# Swapping side chains in an antibody against an integron gene cassette protein

The target is a bacterial integron gene cassette protein.

Target sequence: MNYKVKLSLIVRDVDKTCFCSGSKELNLPFAPFSGLRLHEEMQVYTLAAVGWADHEQCFYGSIEISEELLPDGDLIDMDFLVETAKSTGWVGFNKIHKAQV

Starting antibody Fv, with each chain numbered sequentially: VH: QVQLVQSGAEVKKPGASVKVSCKGSGYTIFNDFIHWVRQAPGQRLEWIGEIFAAEGLTYYNQKFKGRVTLTVDISASTAYMELSSLRSEDTAVYYCARAIDTDDLPFVMDVWGQGTLVTVSS VL: DVVMTQSPLSLPVTPGEPASISCRSSQSVKDRRNKELLNWYLQKPGQSPQLLIYGASNRFSGVPDRFSGSGSGTDFTLKISRVEAEDVGVYYCMQLNIDVDTFGQGTKVEIK

Here is the predicted structure of the unmutated complex.
Amino acid sequence: MNYKVKLSLIVRDVDKTCFCSGSKELNLPFAPFSGLRLHEEMQVYTLAAVGWADHEQCFYGSIEISEELLPDGDLIDMDFLVETAKSTGWVGFNKIHKAQV
Amino acid sequence: QVQLVQSGAEVKKPGASVKVSCKGSGYTIFNDFIHWVRQAPGQRLEWIGEIFAAEGLTYYNQKFKGRVTLTVDISASTAYMELSSLRSEDTAVYYCARAIDTDDLPFVMDVWGQGTLVTVSS
Amino acid sequence: DVVMTQSPLSLPVTPGEPASISCRSSQSVKDRRNKELLNWYLQKPGQSPQLLIYGASNRFSGVPDRFSGSGSGTDFTLKISRVEAEDVGVYYCMQLNIDVDTFGQGTKVEIK
Repeated sequence: MNYKVKLSLIVRDVDKTCFCSGSKELNLPFAPFSGLRLHEEMQVYTLAAVGWADHEQCFYGSIEISEELLPDGDLIDMDFLVETAKSTGWVGFNKIHKAQV
Repeated sequence: QVQLVQSGAEVKKPGASVKVSCKGSGYTIFNDFIHWVRQAPGQRLEWIGEIFAAEGLTYYNQKFKGRVTLTVDISASTAYMELSSLRSEDTAVYYCARAIDTDDLPFVMDVWGQGTLVTVSS
Repeated sequence: DVVMTQSPLSLPVTPGEPASISCRSSQSVKDRRNKELLNWYLQKPGQSPQLLIYGASNRFSGVPDRFSGSGSGTDFTLKISRVEAEDVGVYYCMQLNIDVDTFGQGTKVEIK
């Protein structure tokens, strides 16, 4: 039995003043749940919000990741995170959005 | 077919508030942005703000400084715009629009609601 | 705010003739991938806006090929090769990349 899942990936800057978002569709042999870890080539994504869209007969879920300043001063920045996601089939990320509050 | 269906016309007095609804029909509002745009009689379109439904993240046009609140009820697939401290110059048609962001359609407002006339008069 | 300036503001046309609408932004509207986040909308009388062109030059699905967009940087143009009666309405350019999304003043196209 396969469950259709529509995922949203939110990438935030280190200060959480802006973000961009992308999406991916996949099928899972089990129902997704909050805390599920999705291992991809260079990134592990942890599902946060999970719900069921009855009209669309699919699950939806969100994932948030952020830029990371490493101890040696190197920054894992938004561009790197987005390109990594795109390399495994995530789409979108075409605009950087500001977030108030 | 994907539609955004808005609540009906409203007449308000100055100082009141209005809350306009925008229901997604044929899909669930979650992985998209809902934009709000208004048009006063004979005037250009004016952007009010946007909300990213999955996280409730908002960004407002500063012109509306604390008078506008955008929310989404995902379970009802409905976005809301509330505008407070209404003035006569807030008389306009208010539209919601969804924005999709794919490699083929990079962040475009492809589906618009039918508009909600809000009239502010004494 | 990015100011979007359209010209002309009023454009009466004879059916079958071309129309050209200019849009200038006060600053470049390129996104992080060096693509123009500049869209054109048509608002027909009594209707909500509808998307015609996105990314300065890409026709949205179902839009007739008589509509074309061009331009880059700060100068953009919408052309209608042969205006039809159904093309009457107000045309807006819009930038959606920089801060607050902003629209041009609109260009009213009508049959004379």

All structures and binding outcomes here are computational predictions, and none has been measured.

## Mutant 1

With heavy F107->L, the antibody is predicted to bind more avidly. The phenylalanine in CDR-H3 rests against target K95 and H97. Leucine keeps both contacts and also reaches target N94, perhaps because a smaller, more flexible hydrophobic side chain fits this loop better than a flat ring. This mutant becomes the parent sequence, on which further swaps are made.

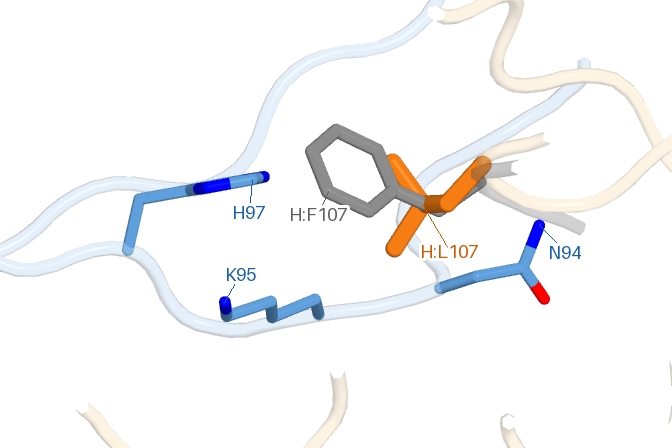
Heavy F107->L beside target N94, K95 and H97, with the old side chain gray, the new one orange and target residues blue. Dashes in these pictures mark polar contacts in a single prediction; the text follows the consensus of the predictions, so the two can differ.

## Mutant 2

Heavy D101->S is expected to be detrimental to binding relative to the parent sequence. This CDR-H3 aspartate lies against target G92 and hydrogen bonds to the backbone of target F93 and N94, as well as the N94 side chain. Serine keeps only the side-chain bond, suggesting that a short hydroxyl cannot hold the loop's backbone as a carboxylate does. Aspartate stays.

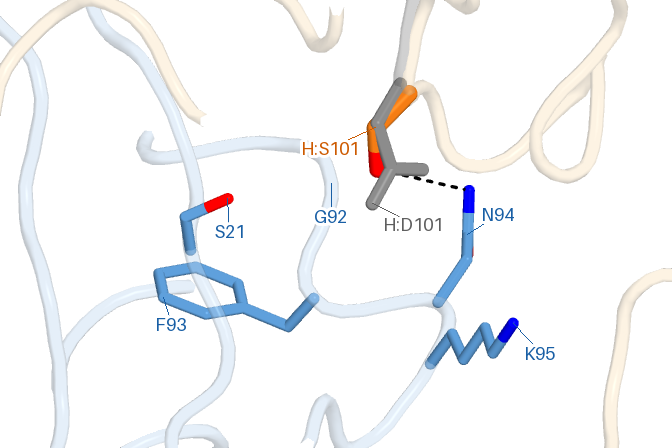
Heavy D101->S with target G92, F93 and N94.

## Mutant 3

After heavy Y27->L + light D101->R, the modelled antibody binds more loosely. The CDR-H1 leucine gains backbone hydrogen bonds to target H55 and E56. In CDR-L3, arginine replaces a salt bridge to target K95 with a nearby like charge, and it bonds to target H97 while heavy E50 stops doing so. Charge reversal is the plausible cost, though it is not tested alone. Neither swap is kept.

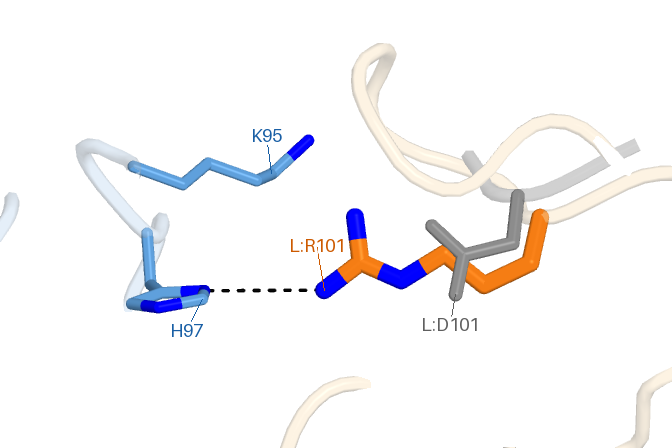
Light D101->R with target K95 and H97.

## Mutant 4

With heavy F33->W, binding is predicted to be less avid. Either ring in CDR-H1 contacts target F19 and H97, but with tryptophan, heavy E50 loses target H97, heavy F52 loses target F19, and heavy T58 loses target Q100. The larger ring may displace neighboring CDR-H2, and the parent sequence keeps phenylalanine.

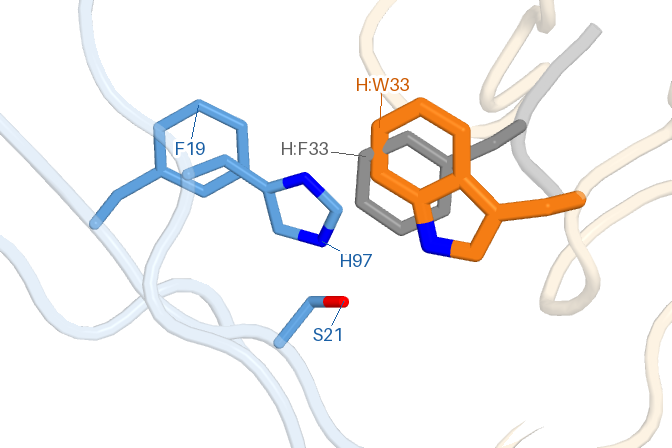
Heavy F33->W among target F19, S21 and H97.

## Mutant 5

Heavy T58->Q + light R32->Y is expected to be neutral for binding. Heavy position 58, in CDR-H2, bonds to target Q100 backbone to backbone, which glutamine does too. In CDR-L1, tyrosine gives up arginine's salt bridge to target D79 but bonds to the backbone of target F93 and leans on K95 as well as I96. The trade may balance out, and the parent sequence stands.

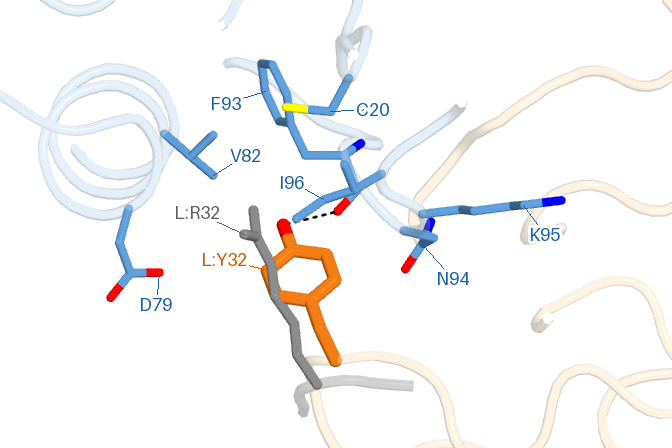
Light R32->Y with target D79, F93, K95 and I96.

## Mutant 6

After heavy F30->M + heavy Y59->T + light R32->L, predicted binding is looser. The CDR-H1 methionine keeps target Y60 but exchanges G61 for K6 and A53. The CDR-H2 threonine replaces tyrosine's packing against target K98 and Q100 with a bond to the K98 backbone, and leucine cannot form the salt bridge to target D79. Losing the aromatic rings may matter most, since mutant 5 tolerates losing that bridge. All three swaps are dropped.

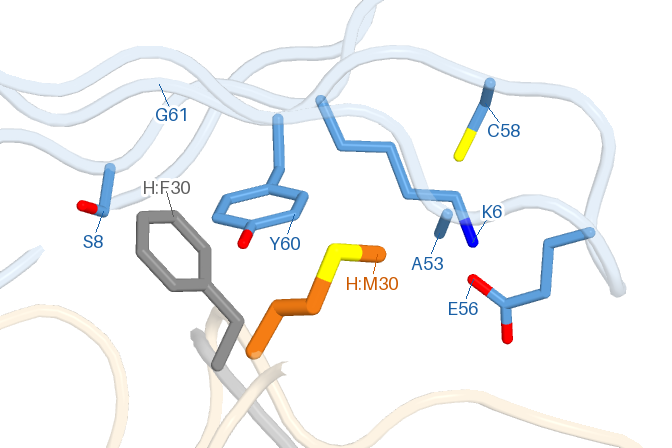
Heavy F30->M near target K6, A53, Y60 and G61.

## Mutant 7

With heavy L57->I + light R32->K + light N97->T, the antibody is predicted to bind more avidly. The CDR-H2 isoleucine keeps target F19 and A99 but lets go of R12. Lysine makes no lasting contact, while neighboring light R33 takes over packing against target I96 and leaves the like charge of target K86. Light position 97, in CDR-L3, only grazes target K95 either way. Relief of repulsion could help, but the contacts do not clearly explain the gain. All three swaps enter the parent sequence.

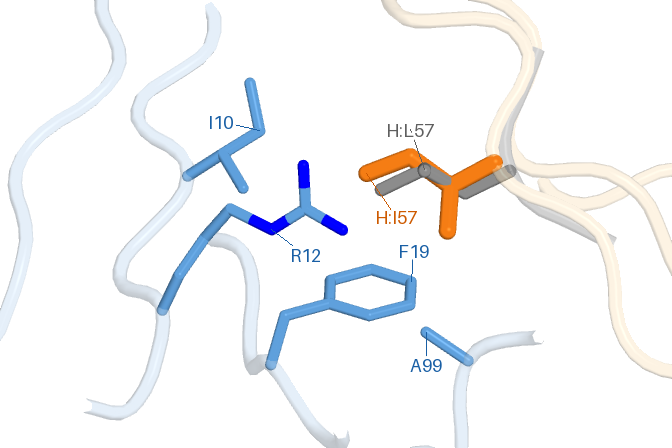
Heavy L57->I with target R12, F19 and A99.

## Mutant 8

Heavy Y59->E + light N34->P is expected to be severely detrimental to binding. Tyrosine spreads across target K98, A99 and Q100, whereas glutamate hardly reaches K98. In CDR-L1, proline meets target N94 but gives up asparagine's contact with K95 and bond to the I96 backbone. Both swaps strip contacts from the same target loop, which may explain the size of the loss. Neither is carried forward.

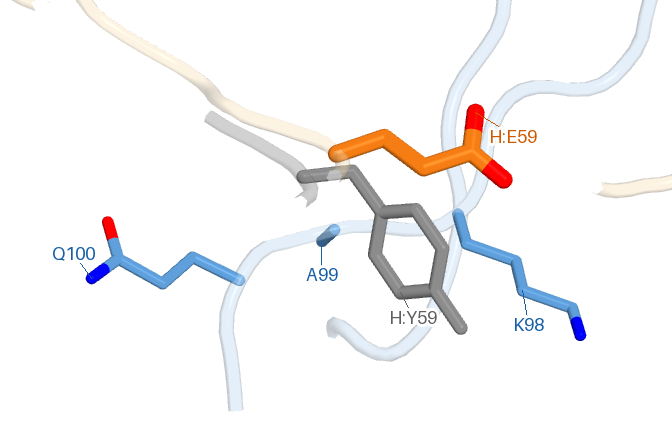
Heavy Y59->E alongside target K98, A99 and Q100.

## Mutant 9

After heavy F33->L + heavy E55->N + heavy P106->E, the modelled antibody binds more loosely. Leucine holds target H97 but loses F19. The CDR-H2 asparagine loses the bond to target S62 and only brushes I10, while the CDR-H3 glutamate contacts target N94 as proline does. Together with mutant 4, this hints that phenylalanine is the best-fitting size at heavy position 33, though leucine is not isolated here. The parent sequence is unchanged.

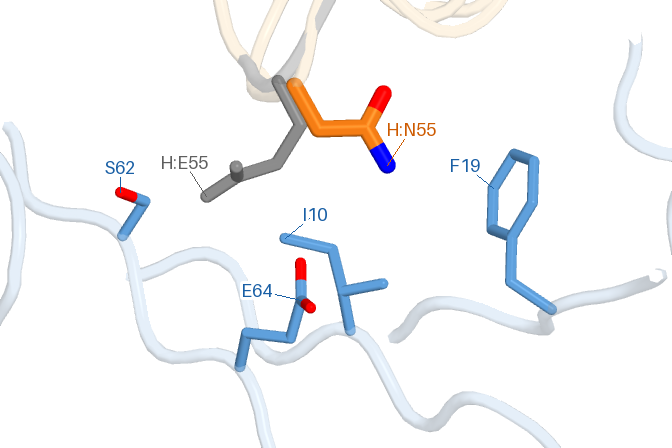
Heavy E55->N with target I10, F19, S62 and E64.

## Mutant 10

With heavy F30->G + heavy Y59->G + light N34->Q, binding is predicted to be less avid. The glycines remove nearly all of one ring's packing across target strand residues S8, Y60, G61 and S62, and the other's along target K98 to Q100. Glutamine preserves asparagine's contacts, so the missing rings are the likelier cause. The swaps are discarded.

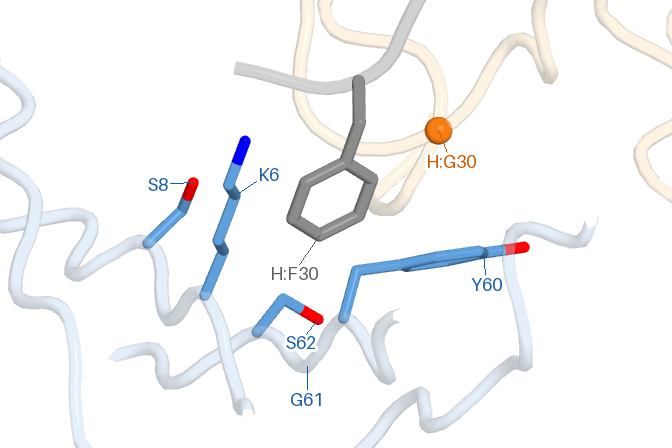
Heavy F30->G over target S8, Y60, G61 and S62.

## Mutant 11

Heavy I57->V is expected to be neutral relative to the parent sequence. Valine is a carbon shorter but still touches target F19 and A99, so a small branched hydrophobic side chain seems sufficient here. Isoleucine stays.

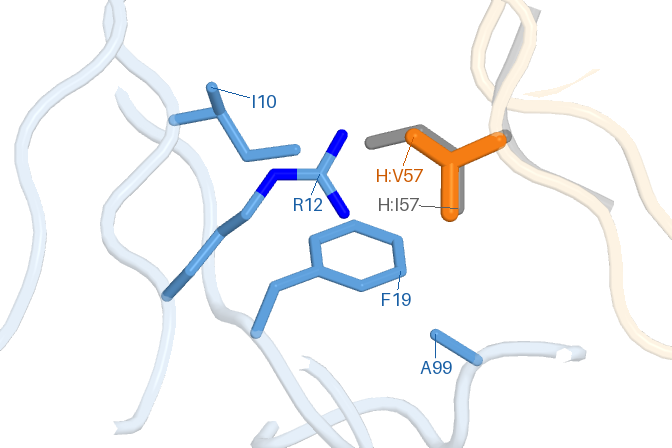
Heavy I57->V next to target F19 and A99.

## Mutant 12

After heavy E55->A + heavy V108->A, the antibody is predicted to bind tighter. Alanine at heavy position 55 keeps contact with target I10, gives up the bond to S62, and removes a negative charge near target E64. That may ease repulsion, although mutant 9 also removes the charge, alongside other swaps, and fares worse. Heavy position 108, in CDR-H3, has no lasting target contact before or after, but could act indirectly. Both swaps join the parent sequence.

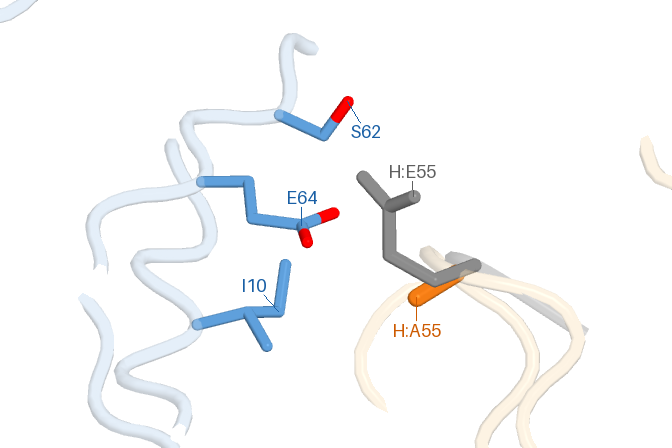
Heavy E55->A with target I10, S62 and E64.

## Mutant 13

With heavy D103->I + heavy P106->Q + heavy L107->I, all in CDR-H3, computed binding is less avid. Heavy I103 still meets target V91, but glutamine scarcely reaches target N94, and heavy I107 loses target H97. Light N34 also loses its hold on target K95 and I96. Giving up proline's rigidity or leucine's shape could disturb the fit, and none of the swaps is kept.

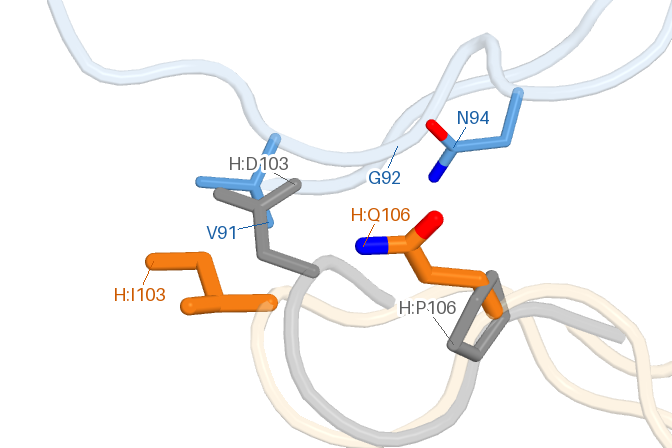
Heavy D103->I + heavy P106->Q with target V91, G92 and N94.

## Mutant 14

Heavy T28->K + heavy N31->S + light D99->I is expected to be detrimental to binding. In CDR-H1, lysine adds contacts with target Y60 and E56, while serine loses asparagine's hydrogen bonds to target S8 and S23. In CDR-L3, isoleucine forfeits the salt bridge to target K95 and the contacts with K98. A nonpolar side chain probably suits these lysines poorly, though the blame may be shared. The parent sequence stands.

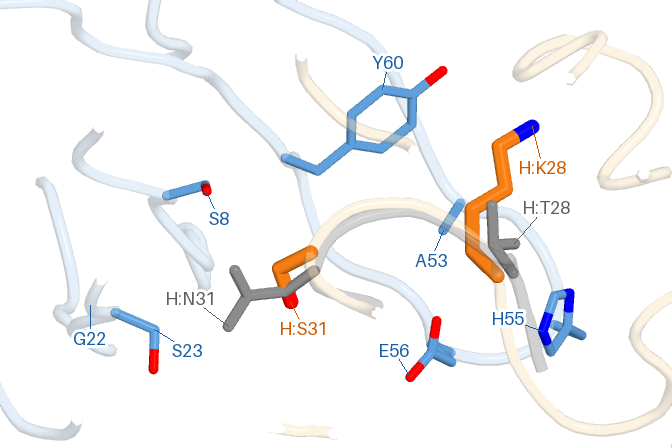
Heavy T28->K + heavy N31->S near target S8, S23, A53, E56 and Y60.

## Mutant 15

After heavy F30->D + heavy Y59->T + light D99->P, predicted binding is far looser. Of the strand patch that phenylalanine covers, aspartate retains only target Y60. Threonine bonds to the backbone of target K98 and touches Q100 but loses A99. Proline keeps contact with target K98, without the hydrogen bond or the K95 salt bridge. Weakening several sites at once probably accounts for the large drop, and the swaps are rejected.

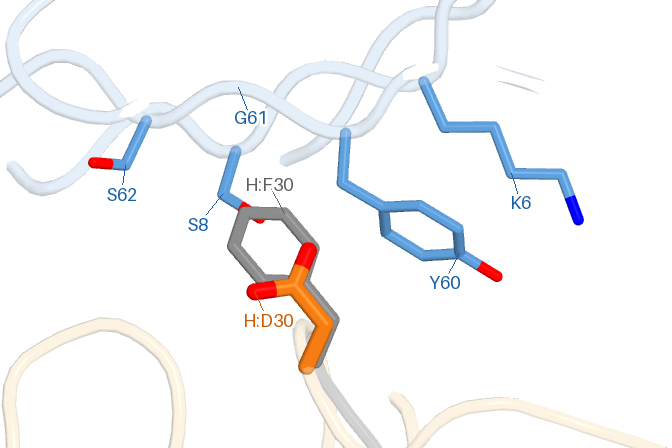
Heavy F30->D with target S8, Y60, G61 and S62.

## Mutant 16

With heavy N31->E, the antibody is predicted to bind much as before. The hydrogen bonds to target S8 and S23 disappear, while heavy G26 gains one to target H55 and heavy T28 to target E56. CDR-H1 may be compensating, or the serine bonds may contribute little. Asparagine stays.

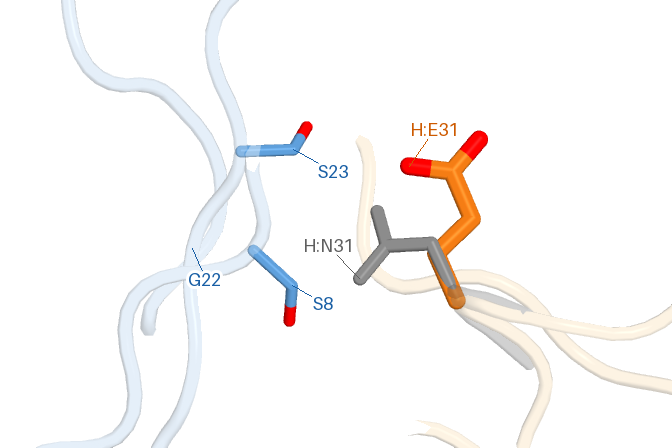
Heavy N31->E beside target S8, G22 and S23.

## Mutant 17

Light D99->E is expected to be neutral for binding. Glutamate preserves the salt bridge to target K95 and the contacts with K98, and adds H97, although light R33 and N34 lose contacts with that loop. Charge seems to matter more than length here. The parent sequence keeps aspartate.

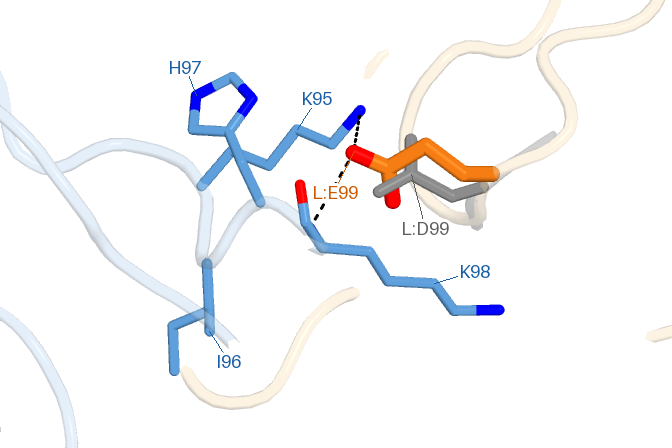
Light D99->E with target K95, H97 and K98.

## The resulting design

The best design is mutant 12, predicted to bind far better than the start. It carries heavy E55->A + heavy L57->I + heavy F107->L + heavy V108->A + light R32->K + light N97->T.

Final sequence: VH: QVQLVQSGAEVKKPGASVKVSCKGSGYTIFNDFIHWVRQAPGQRLEWIGEIFAAAGITYYNQKFKGRVTLTVDISASTAYMELSSLRSEDTAVYYCARAIDTDDLPLAMDVWGQGTLVTVSS VL: DVVMTQSPLSLPVTPGEPASISCRSSQSVKDKRNKELLNWYLQKPGQSPQLLIYGASNRFSGVPDRFSGSGSGTDFTLKISRVEAEDVGVYYCMQLTIDVDTFGQGTKVEIK

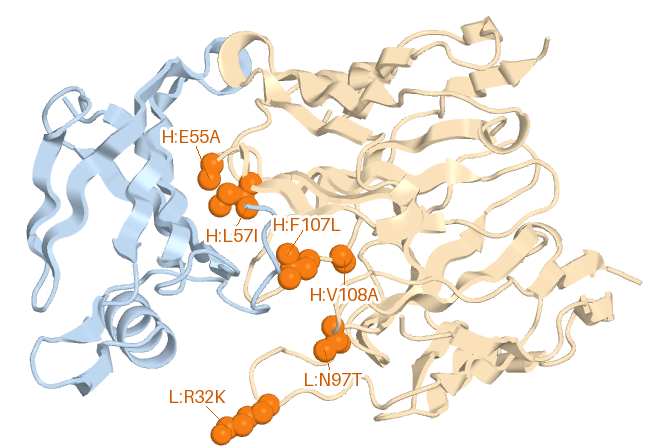
The whole final complex, with the target pale blue, the antibody pale orange and side chains that differ from the start as orange spheres.

## What this target wants

The predictions favor a close, largely polar hold on the target loop from V91 to Q100. Heavy D101 supplies a carboxylate for its backbone, and acidic side chains at light positions 99 and 101 pair with target K95. An amide at light position 34 bonds to the backbone of target I96, and leucine is preferred to phenylalanine at heavy position 107.

They also favor aromatic rings at heavy F30 over the target's strands, heavy Y59 along target K98 to Q100, and heavy F33 against target F19 and H97. Compact hydrophobic side chains fit nearby, with alanine at heavy position 55 and isoleucine or valine at 57.

Single swaps argue against tryptophan at heavy position 33 and serine at heavy position 101. Combined swaps argue, less directly, against removing the rings, placing positive charge beside target K95, or putting proline at light position 34 or 99.